# A helical minibinder against metalloproteinase inhibitor 2

A protein surface that places exposed hydrocarbon beside charged groups poses two chemical problems at once. A binder has to cover the nonpolar atoms while compensating any polar group that it deprives of water. The site considered here, on metalloproteinase inhibitor 2 from Austrofundulus limnaeus, is of this kind: a loop bearing isoleucine and threonine side chains, with acidic residues nearby. All structures and binding outcomes described here come from prediction, and none has been measured.

The target sequence is: MTRVMMSSCFITLAILFVWRVQEVAEACTCSSPPDPHQALCRSDVVIRAKVTERLEVDHGASKDVKYNIIVIKKFKGPSRDIDAIYTPLFSSLCGVTLITGEQYLIAGWLKPDGTVNVITCNLVQPWEDLSAKLLKMVEDYKHYCS

The starting minibinder, 71 residues long, is: NFYYLNLSESMKDLAEAIIKYLKRKLKGKSEEEIVKKAVEKFKENGYNKEQIKYFLEKYGLDKKYIDKFLQ

Predicted starting complex, target first:
Amino acid sequence: MTRVMMSSCFITLAILFVWRVQEVAEACTCSSPPDPHQALCRSDVVIRAKVTERLEVDHGASKDVKYNIIVIKKFKGPSRDIDAIYTPLFSSLCGVTLITGEQYLIAGWLKPDGTVNVITCNLVQPWEDLSAKLLKMVEDYKHYCS
Amino acid sequence: NFYYLNLSESMKDLAEAIIKYLKRKLKGKSEEEIVKKAVEKFKENGYNKEQIKYFLEKYGLDKKYIDKFLQ
């Protein structure tokens, strides 16, 4: 009787724990695929940048990647120089993987601390893969977003 | 062998990204050119020789060219 009661309680708790672990293990999802027009117009920062260095930044309870960059062109963003962008370290947290030495279109947001941040749901893609249509939208974004 | 390479999960994700990007970018090029560019890109992204050899072999690139460009 005591063993059966404890086994039933542990089985119930184990089932709930497995169910929660499965929910937590679900991958990052975006509410919708990015519409390039909305992505460009809603972002705080839109740049063409070369990634020069990848650094992991450990905040104890959370981990980010800092990508040092050289901005080739700033289409939208603050007047100050931008020398880095940030993203979560893990892809399960929507972290973006960028390759050092490559150039990207990056449309991201400004956190209150002044850092530029991106996740996989943002418009981020290799510059050399931009379609002619997207390139025109980026270069003329002021007319598209006005 | 994985432990000898000192590889994190993020380094594995980056390696996969590099390989996929280069295979797309260099589609139709010789395997020798693909391996040469892959070795260069991996070095640029902070991988050591043992790590580069591991990933390039894992993704099925020709060991002859890997050894040639890692010398």
């Amino acid at each position: 009787m005591t063993r059966v009661m404890m086994s039933s309680c542990f089985i119930t708790l184990a089932i709930l724990f497995v169910w929660r672990v499965q929910e937590v293990a679900e991958a990052c999802t975006c509410s919708s695929p990015p519409d390039p027009h909305q992505a460009l117009c809603r972002s705080d920062v839109v740049i063409r940048a070369k990634v020069t260095e990848r650094l992991e930044v450990d905040h104890g309870a959370s981990k980010d990647v800092k990508y040092n960059i050289i901005v080739i062109k700033k289409f939208k963003g603050p007047s100050r120089d931008i020398d880095a962008i940030y993203t979560p370290l893990f892809s399960s947290l929507c972290g973006v993987t960028l390759i050092t030495g490559e150039q990207y279109l990056i449309a991201g947001w400004l956190k209150p601390d002044g850092t530029v941040n991106v996740i996989t749901c943002n418009l981020v893609q290799p510059w050399e893969d931009l379609s002619a249509k997207l390139l025109k939208m980026v270069e003329d974004y002021k007319h598209y977003c006005s | 062998n994985f432990y000898y390479l000192n590889l994190s999960e993020s380094m594995k994700d980056l390696a996969e990204a590099i390989i996929k990007y280069l295979k797309r970018k260099l589609k139709g090029k010789s395997e020798e050119e693909i391996v040469k560019k892959a070795v260069e890109k991996f070095k640029e992204n902070g991988y050591n020789k043992e790590q580069i050899k591991y990933f390039l072999e894992k993704y099925g690139l020709d060991k002859k060219y890997i050894d040639k460009f890692l010398q």

In the starting model, binder helix 1 lays L14, I18 and Y21 against target I99. On the same helix, S10 hydrogen bonds to target E56, while R24 and K25 pair with target D129 and E128, respectively. Helix 2 brings K41 to target I99 and E102, and E44 and N45 to target T100. Each variant is made from, and compared with, the best design so far, called the baseline.

## Helix 1 along the target loop

The first change, D13K, replaces a binder aspartate that only grazes target S91 and T97. In this binder, D13K is predicted to boost binding. The lysine rests against target S91, and its longer reach, or a positive charge facing a generally acidic site, may account for the gain. D13K is carried into the baseline.

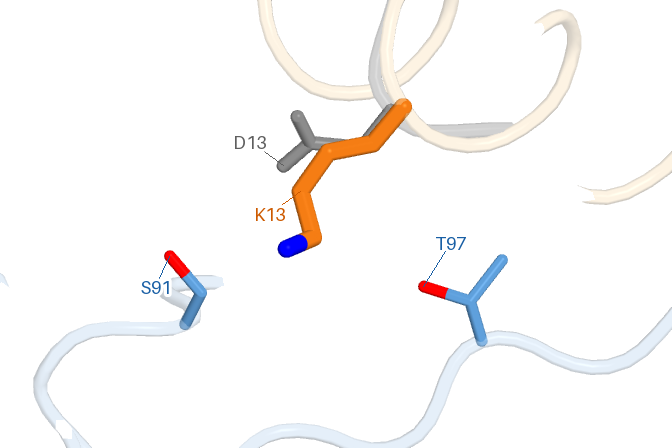
The D13K change near target S91 and T97, with the old side chain gray, the new one orange and target residues blue. In every panel, a dashed line is a polar contact in that particular model; the text goes by what most predictions agree on, which may be fewer bonds.

L14E/I18K puts charges in place of two aliphatic binder residues: L14, which lies against target T97 and I99, and I18, which also meets I99. Modeling suggests that the binder loses much of its affinity, and no reliable bound arrangement emerges. Burying charged groups against an isoleucine is probably costly, although this variant cannot apportion the loss between the changes.

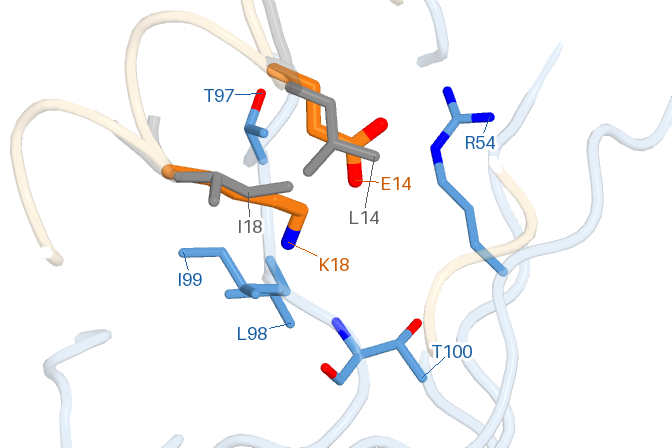
L14E/I18K laid onto the baseline pose, beside target R54, T97, L98, I99 and T100.

## Helix 2 and the rim of the interface

K13D/E44I restores aspartate where the binder's lysine meets target S91, and replaces a glutamate that leans on target T100. The pair renders the binder far less potent in predicted binding. The binder shifts, leaving D13 in faint contact with target S91 and I44 just brushing target T100 and G101. Undoing D13K presumably explains part of the loss, but the share of E44I is unresolved.

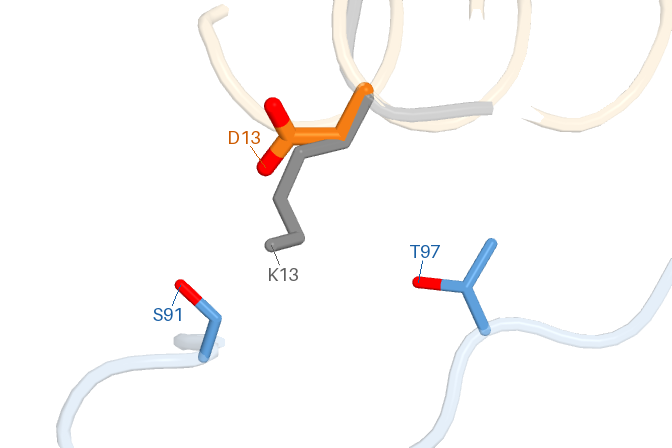
The K13D change, shown with target S91 and T97.

K13L/K41H/N45T alters the lysine beside target S91 and two residues of binder helix 2. K41 touches target I99 and forms a salt bridge with E102, while N45 hydrogen bonds to the backbone and side chain of target T100. Together the changes sharply decrease computed affinity, and the binder cannot be placed with confidence. The shorter histidine and threonine may be unable to reach those polar partners.

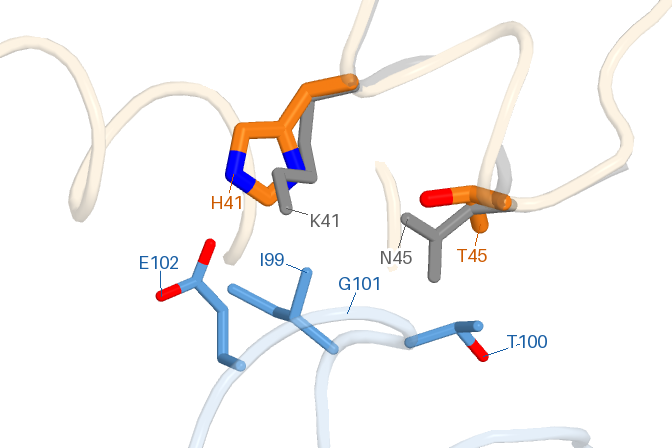
K41H and N45T superimposed on the baseline pose, with target I99, T100, G101 and E102.

G46K/D67E changes a binder loop residue and a residue of its helix 4, neither in sustained contact with the target. In this binder, the pair is predicted to strengthen binding. The new side chains make no lasting contact either, and binder K25 loses its packing and salt bridge with target E128, so the contacts do not explain the gain. Both changes join the baseline.

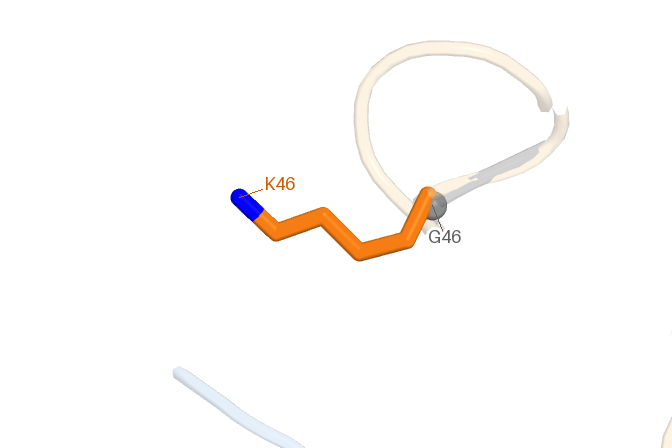
The G46K change, with no target residue near enough to be drawn.

K13D/E44L again exchanges the lysine at target S91 for aspartate, now with leucine replacing the glutamate against target T100. Modeling suggests a large loss of affinity, with no dependable docking geometry. Because both this variant and K13D/E44I reverse a favorable change, neither shows that a hydrophobic residue at binder position 44 is harmful in itself.

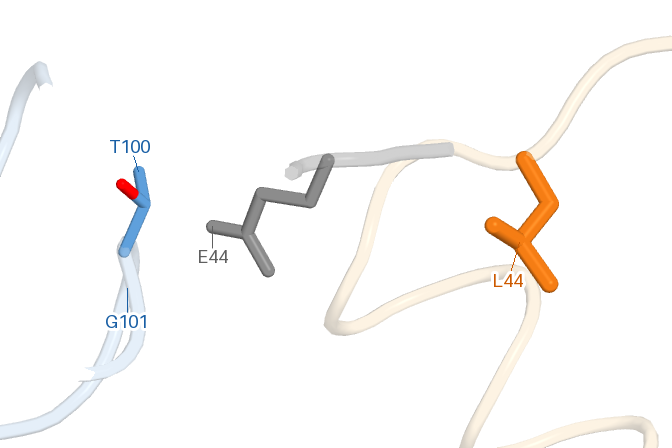
E44L laid onto the baseline pose, next to target T100 and G101.

## Around target I99 and the adjoining acidic patch

L14E alone puts a carboxylate in place of the binder leucine covering target T97 and I99. It renders the binder much less potent in modelled binding, and no convincing complex forms. This change therefore suffices without I18K, and the likely reason is that a glutamate gives up nonpolar contact while being costly to strip of water.

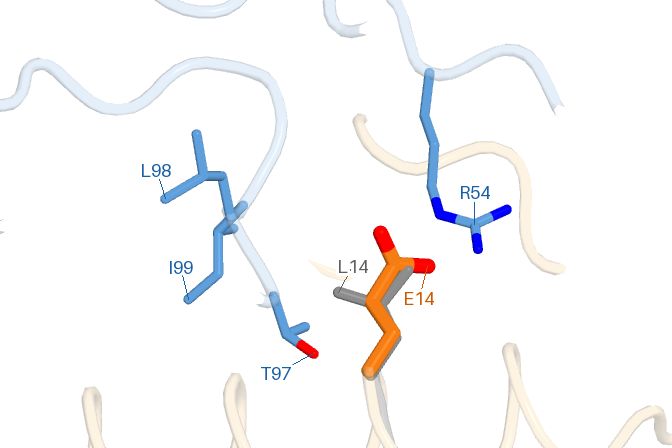
The L14E change among target R54, T97, L98 and I99.

Y21R/K41M/Y47F involves both contacting helices and a loop. Binder Y21 lies against target I99 and E102 and hydrogen bonds to E102 and E128; binder K41 meets target I99 and pairs with E102; binder Y47 has no persistent partner. The combination increases predicted affinity and becomes the baseline.

R21 now runs alongside target I99 and P126 and forms salt bridges with E102, E128 and D129. M41 only skims the target, and F47 stays out of steady contact. Elsewhere, binder A17 settles against target I99, and binder K25 pairs with target E102 and E128. Arginine plausibly suits this boundary, offering an aliphatic stem to the isoleucine and a guanidinium group to the acids, although its contribution is not isolated.

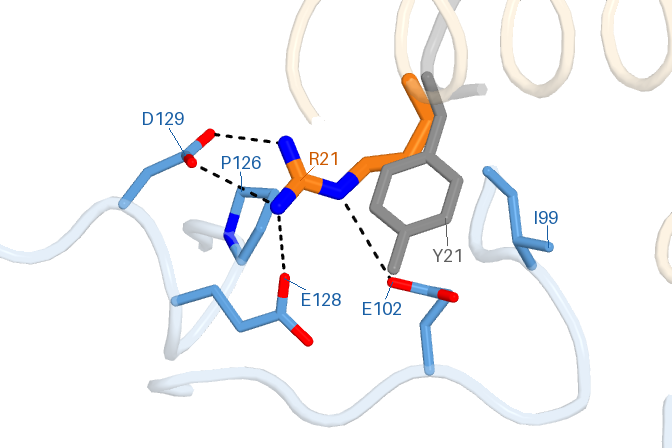
The Y21R change, with target I99, E102, P126, E128 and D129.

A17E enlarges the small binder residue that now touches target I99. In this binder, the change leaves predicted binding about the same, and it is not retained. E17 contacts target T97 and I99, and binder K13 comes to rest on T97. Unlike position 14, position 17 may let a glutamate pack through its methylene groups while keeping its charge in water.

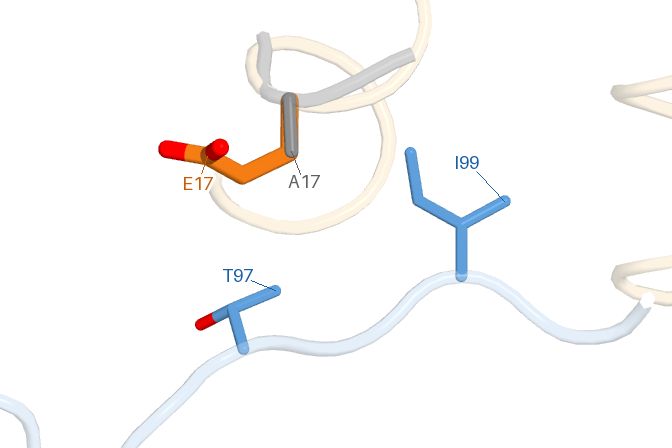
The A17E change beside target T97 and I99.

L14A/R21S/M41F shortens the leucine over target T97 and I99 and the arginine at the acidic patch, while enlarging the methionine that skims target I99 and E102. Modeling suggests that affinity falls steeply. A14 scarcely reaches the loop, S21 offers only a hydrogen bond to target E102, and binder S10 loses its bond to target E56. New contacts from F41 to target I99 and G101, and from binder R24 to target E102 and E128, apparently cannot compensate.

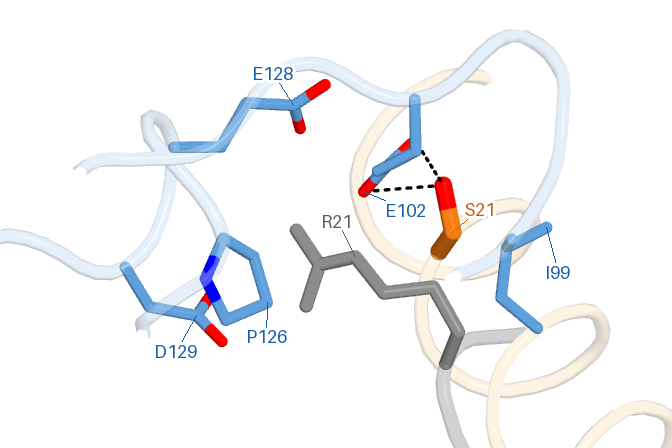
The R21S change, with target I99, E102, P126, E128 and D129.

L14M/K25L/M41Q replaces the same leucine and methionine, along with the binder lysine paired with target E102 and E128. It renders the binder far less potent in computed binding. M14 preserves contact with target T97 and I99, and Q41 touches I99 and hydrogen bonds to target E102, but L25 hardly engages the acids. The lost salt bridges are a plausible cause, though a poorer fit of methionine at position 14 cannot be excluded.

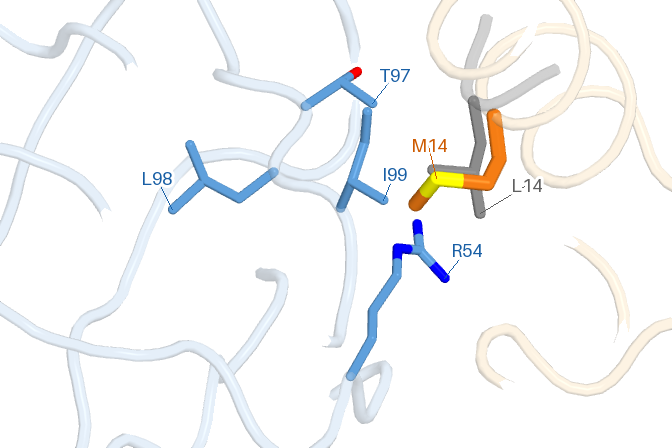
The L14M change among target R54, T97, L98 and I99.

I18S/E44P alters the binder isoleucine against target I99 and the glutamate against target T100. The double change greatly decreases expected affinity, leaving the binder without a well-defined placement. Serine would remove nonpolar cover from I99, and proline could distort helix 2; either or both might be responsible.

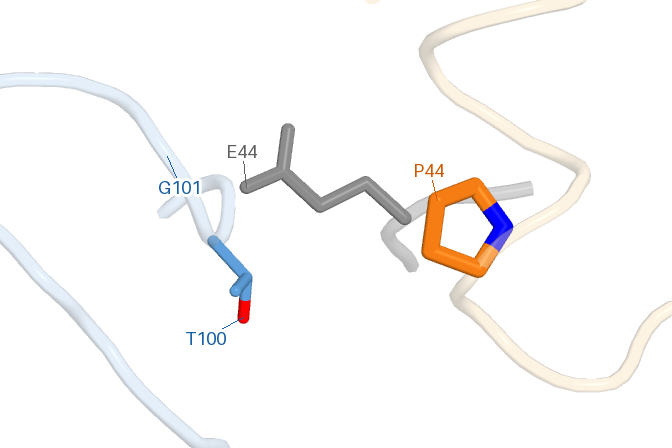
E44P superimposed on the baseline pose, near target T100 and G101.

R21K/E44Y/N45A exchanges the arginine spanning target I99, P126 and the acidic patch, together with both binder residues that contact target T100. In this binder, the set is predicted to reduce binding severely, and no trustworthy pose results. Alanine cannot reproduce the hydrogen bond from N45 to the target backbone, and lysine keeps the charge of arginine without its broad array of donors. Both may matter, as may the bulk of the tyrosine.

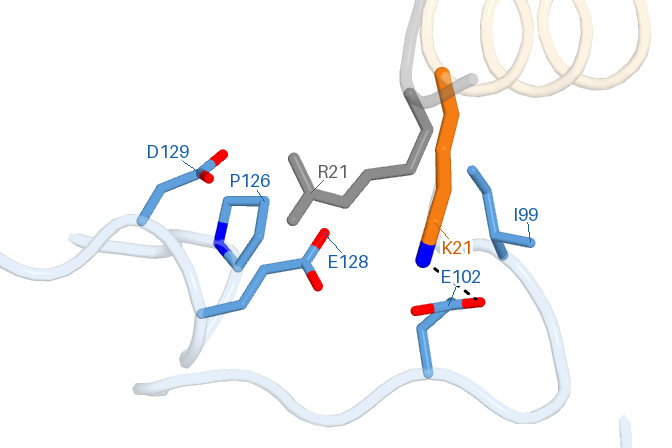
The R21K change, with target I99, E102, P126, E128 and D129.

K25R substitutes one cation for another at the binder position paired with target E102 and E128. Modeling suggests that the binder roughly retains its affinity, and the baseline keeps lysine. R25 makes the same salt bridges, while binder R21 loses its link to target E102. Either cation seems adequate here, with neighboring arginines perhaps competing for the same carboxylate.

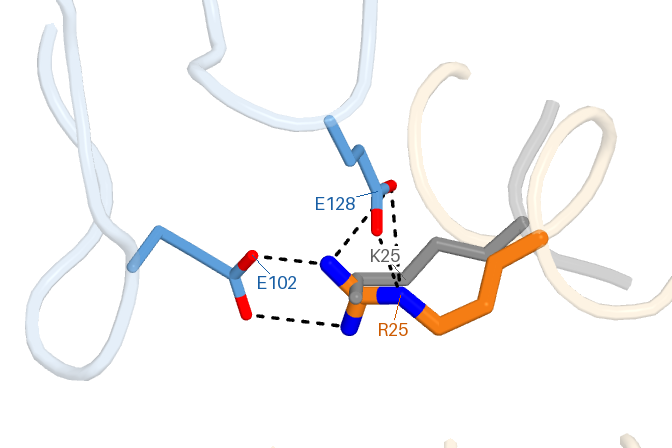
The K25R change facing target E102 and E128.

E9L/R21G replaces a binder glutamate with no regular target contact and removes the side chain that joins target I99 and P126 to the acids. The pair renders the binder much less potent in predicted binding. Neither new residue holds a contact with the target. Loss of the arginine's interactions is the likelier cause, possibly compounded by the low helix propensity of glycine.

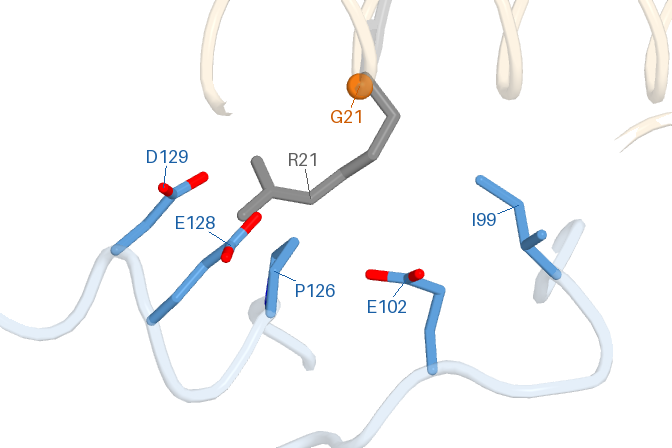
The R21G change, with target I99, E102, P126, E128 and D129.

## The flanking threonines, target T97 and T100

K13N/R21T/E44D shortens three binder side chains: K13, which in this baseline only brushes target S91 and T97; R21, at target I99, P126 and the acidic patch; and E44, against target T100. The changes decrease modelled affinity. T21 keeps contact with I99 but forms no salt bridges, and N13 and D44 touch the target only lightly. The binder moves, bringing its K23 to target W19 through packing and a backbone hydrogen bond, and its R24 against target D129. These contacts may partly offset the lost ion pairs.

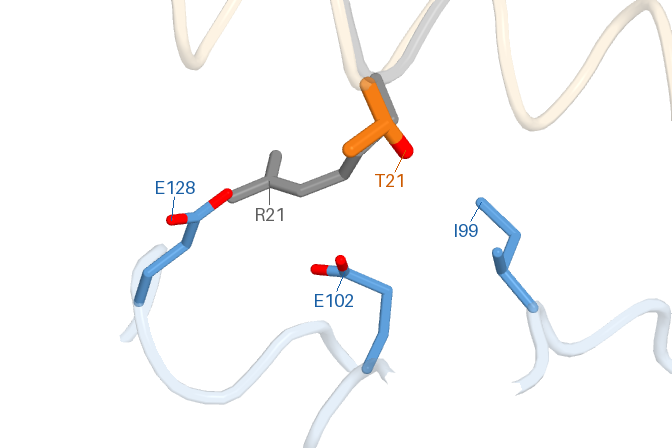
R21T with target I99, E102 and E128, the baseline binder being laid onto the new pose.

K13T/L14W changes that lightly engaged lysine and puts an indole in place of the leucine on target T97 and I99. In this binder, the pair is predicted to weaken binding greatly. In a shifted pose, T13 meets target T97, while W14 contacts target R54, Y67 and T97 and hydrogen bonds to the backbone of L98. The tryptophan no longer covers I99, which suggests that added contacts elsewhere are a poor substitute for the original fit.

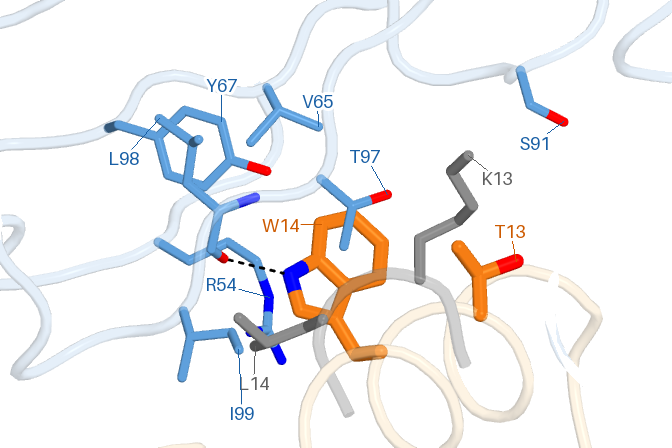
L14W and K13T amid target R54, V65, Y67, S91, T97, L98 and I99.

K13P/I18V/N45S introduces proline at the binder position near target S91 and T97, trims the isoleucine on target I99, and shortens the asparagine bonded to the backbone of target T100. Modeling suggests a large drop in affinity. V18 still meets I99, but P13 and S45 make only glancing contacts, the backbone hydrogen bond is gone, and binder L14 no longer rests on I99. A disturbed helix 1 and a looser helix 2 could both contribute.

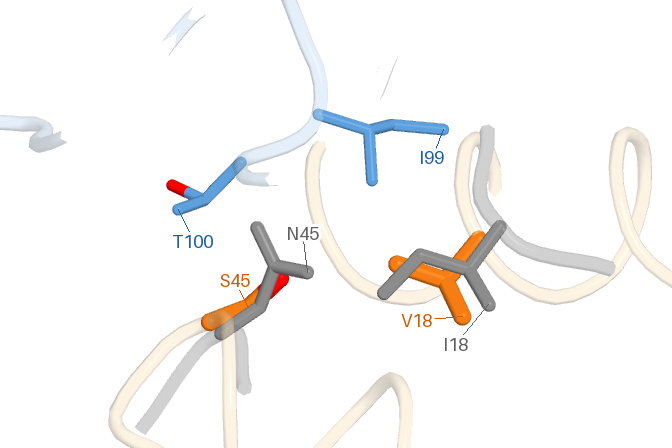
N45S and I18V beside target I99 and T100.

## The interface as a whole

The best design is the baseline established by Y21R/K41M/Y47F, which carries D13K/Y21R/K41M/G46K/Y47F/D67E relative to the start. Its predicted binding is far better than that of the starting design, and its interface is modelled with confidence.

Its sequence is: NFYYLNLSESMKKLAEAIIKRLKRKLKGKSEEEIVKKAVEMFKENKFNKEQIKYFLEKYGLDKKYIEKFLQ

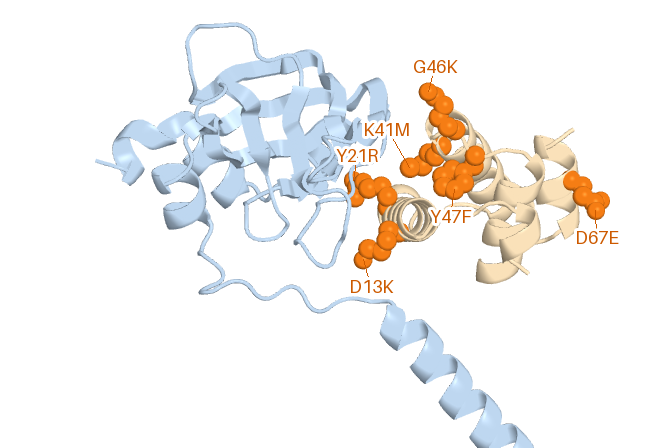
The final complex, with the target pale blue, the binder pale orange and side chains that differ from the start as orange spheres.

The predictions favor a binder that surrounds target I99 with aliphatic groups and meets the neighboring acids with long cations. On helix 1, this means leucine at position 14 and isoleucine at 18, then arginine at 21, where it can span target I99 and the patch of E102, E128 and D129. Binder position 25 is served about equally by lysine or arginine, position 13 prefers lysine to aspartate, and position 17 accepts alanine or glutamate. On helix 2, the favored design holds target T100 with E44 and N45, the asparagine bonding to the target backbone. Binder S10 and R24 add polar contacts to target E56 and D129, but neither is varied.

The clearest thing to avoid is a carboxylate at binder position 14. The predictions also disfavor variants that make that residue much smaller or larger, put a polar residue at 18, shorten 21 or 45, remove the charge at 25, or place proline in a contacting helix, although each of these lessons rests on changes made in combination.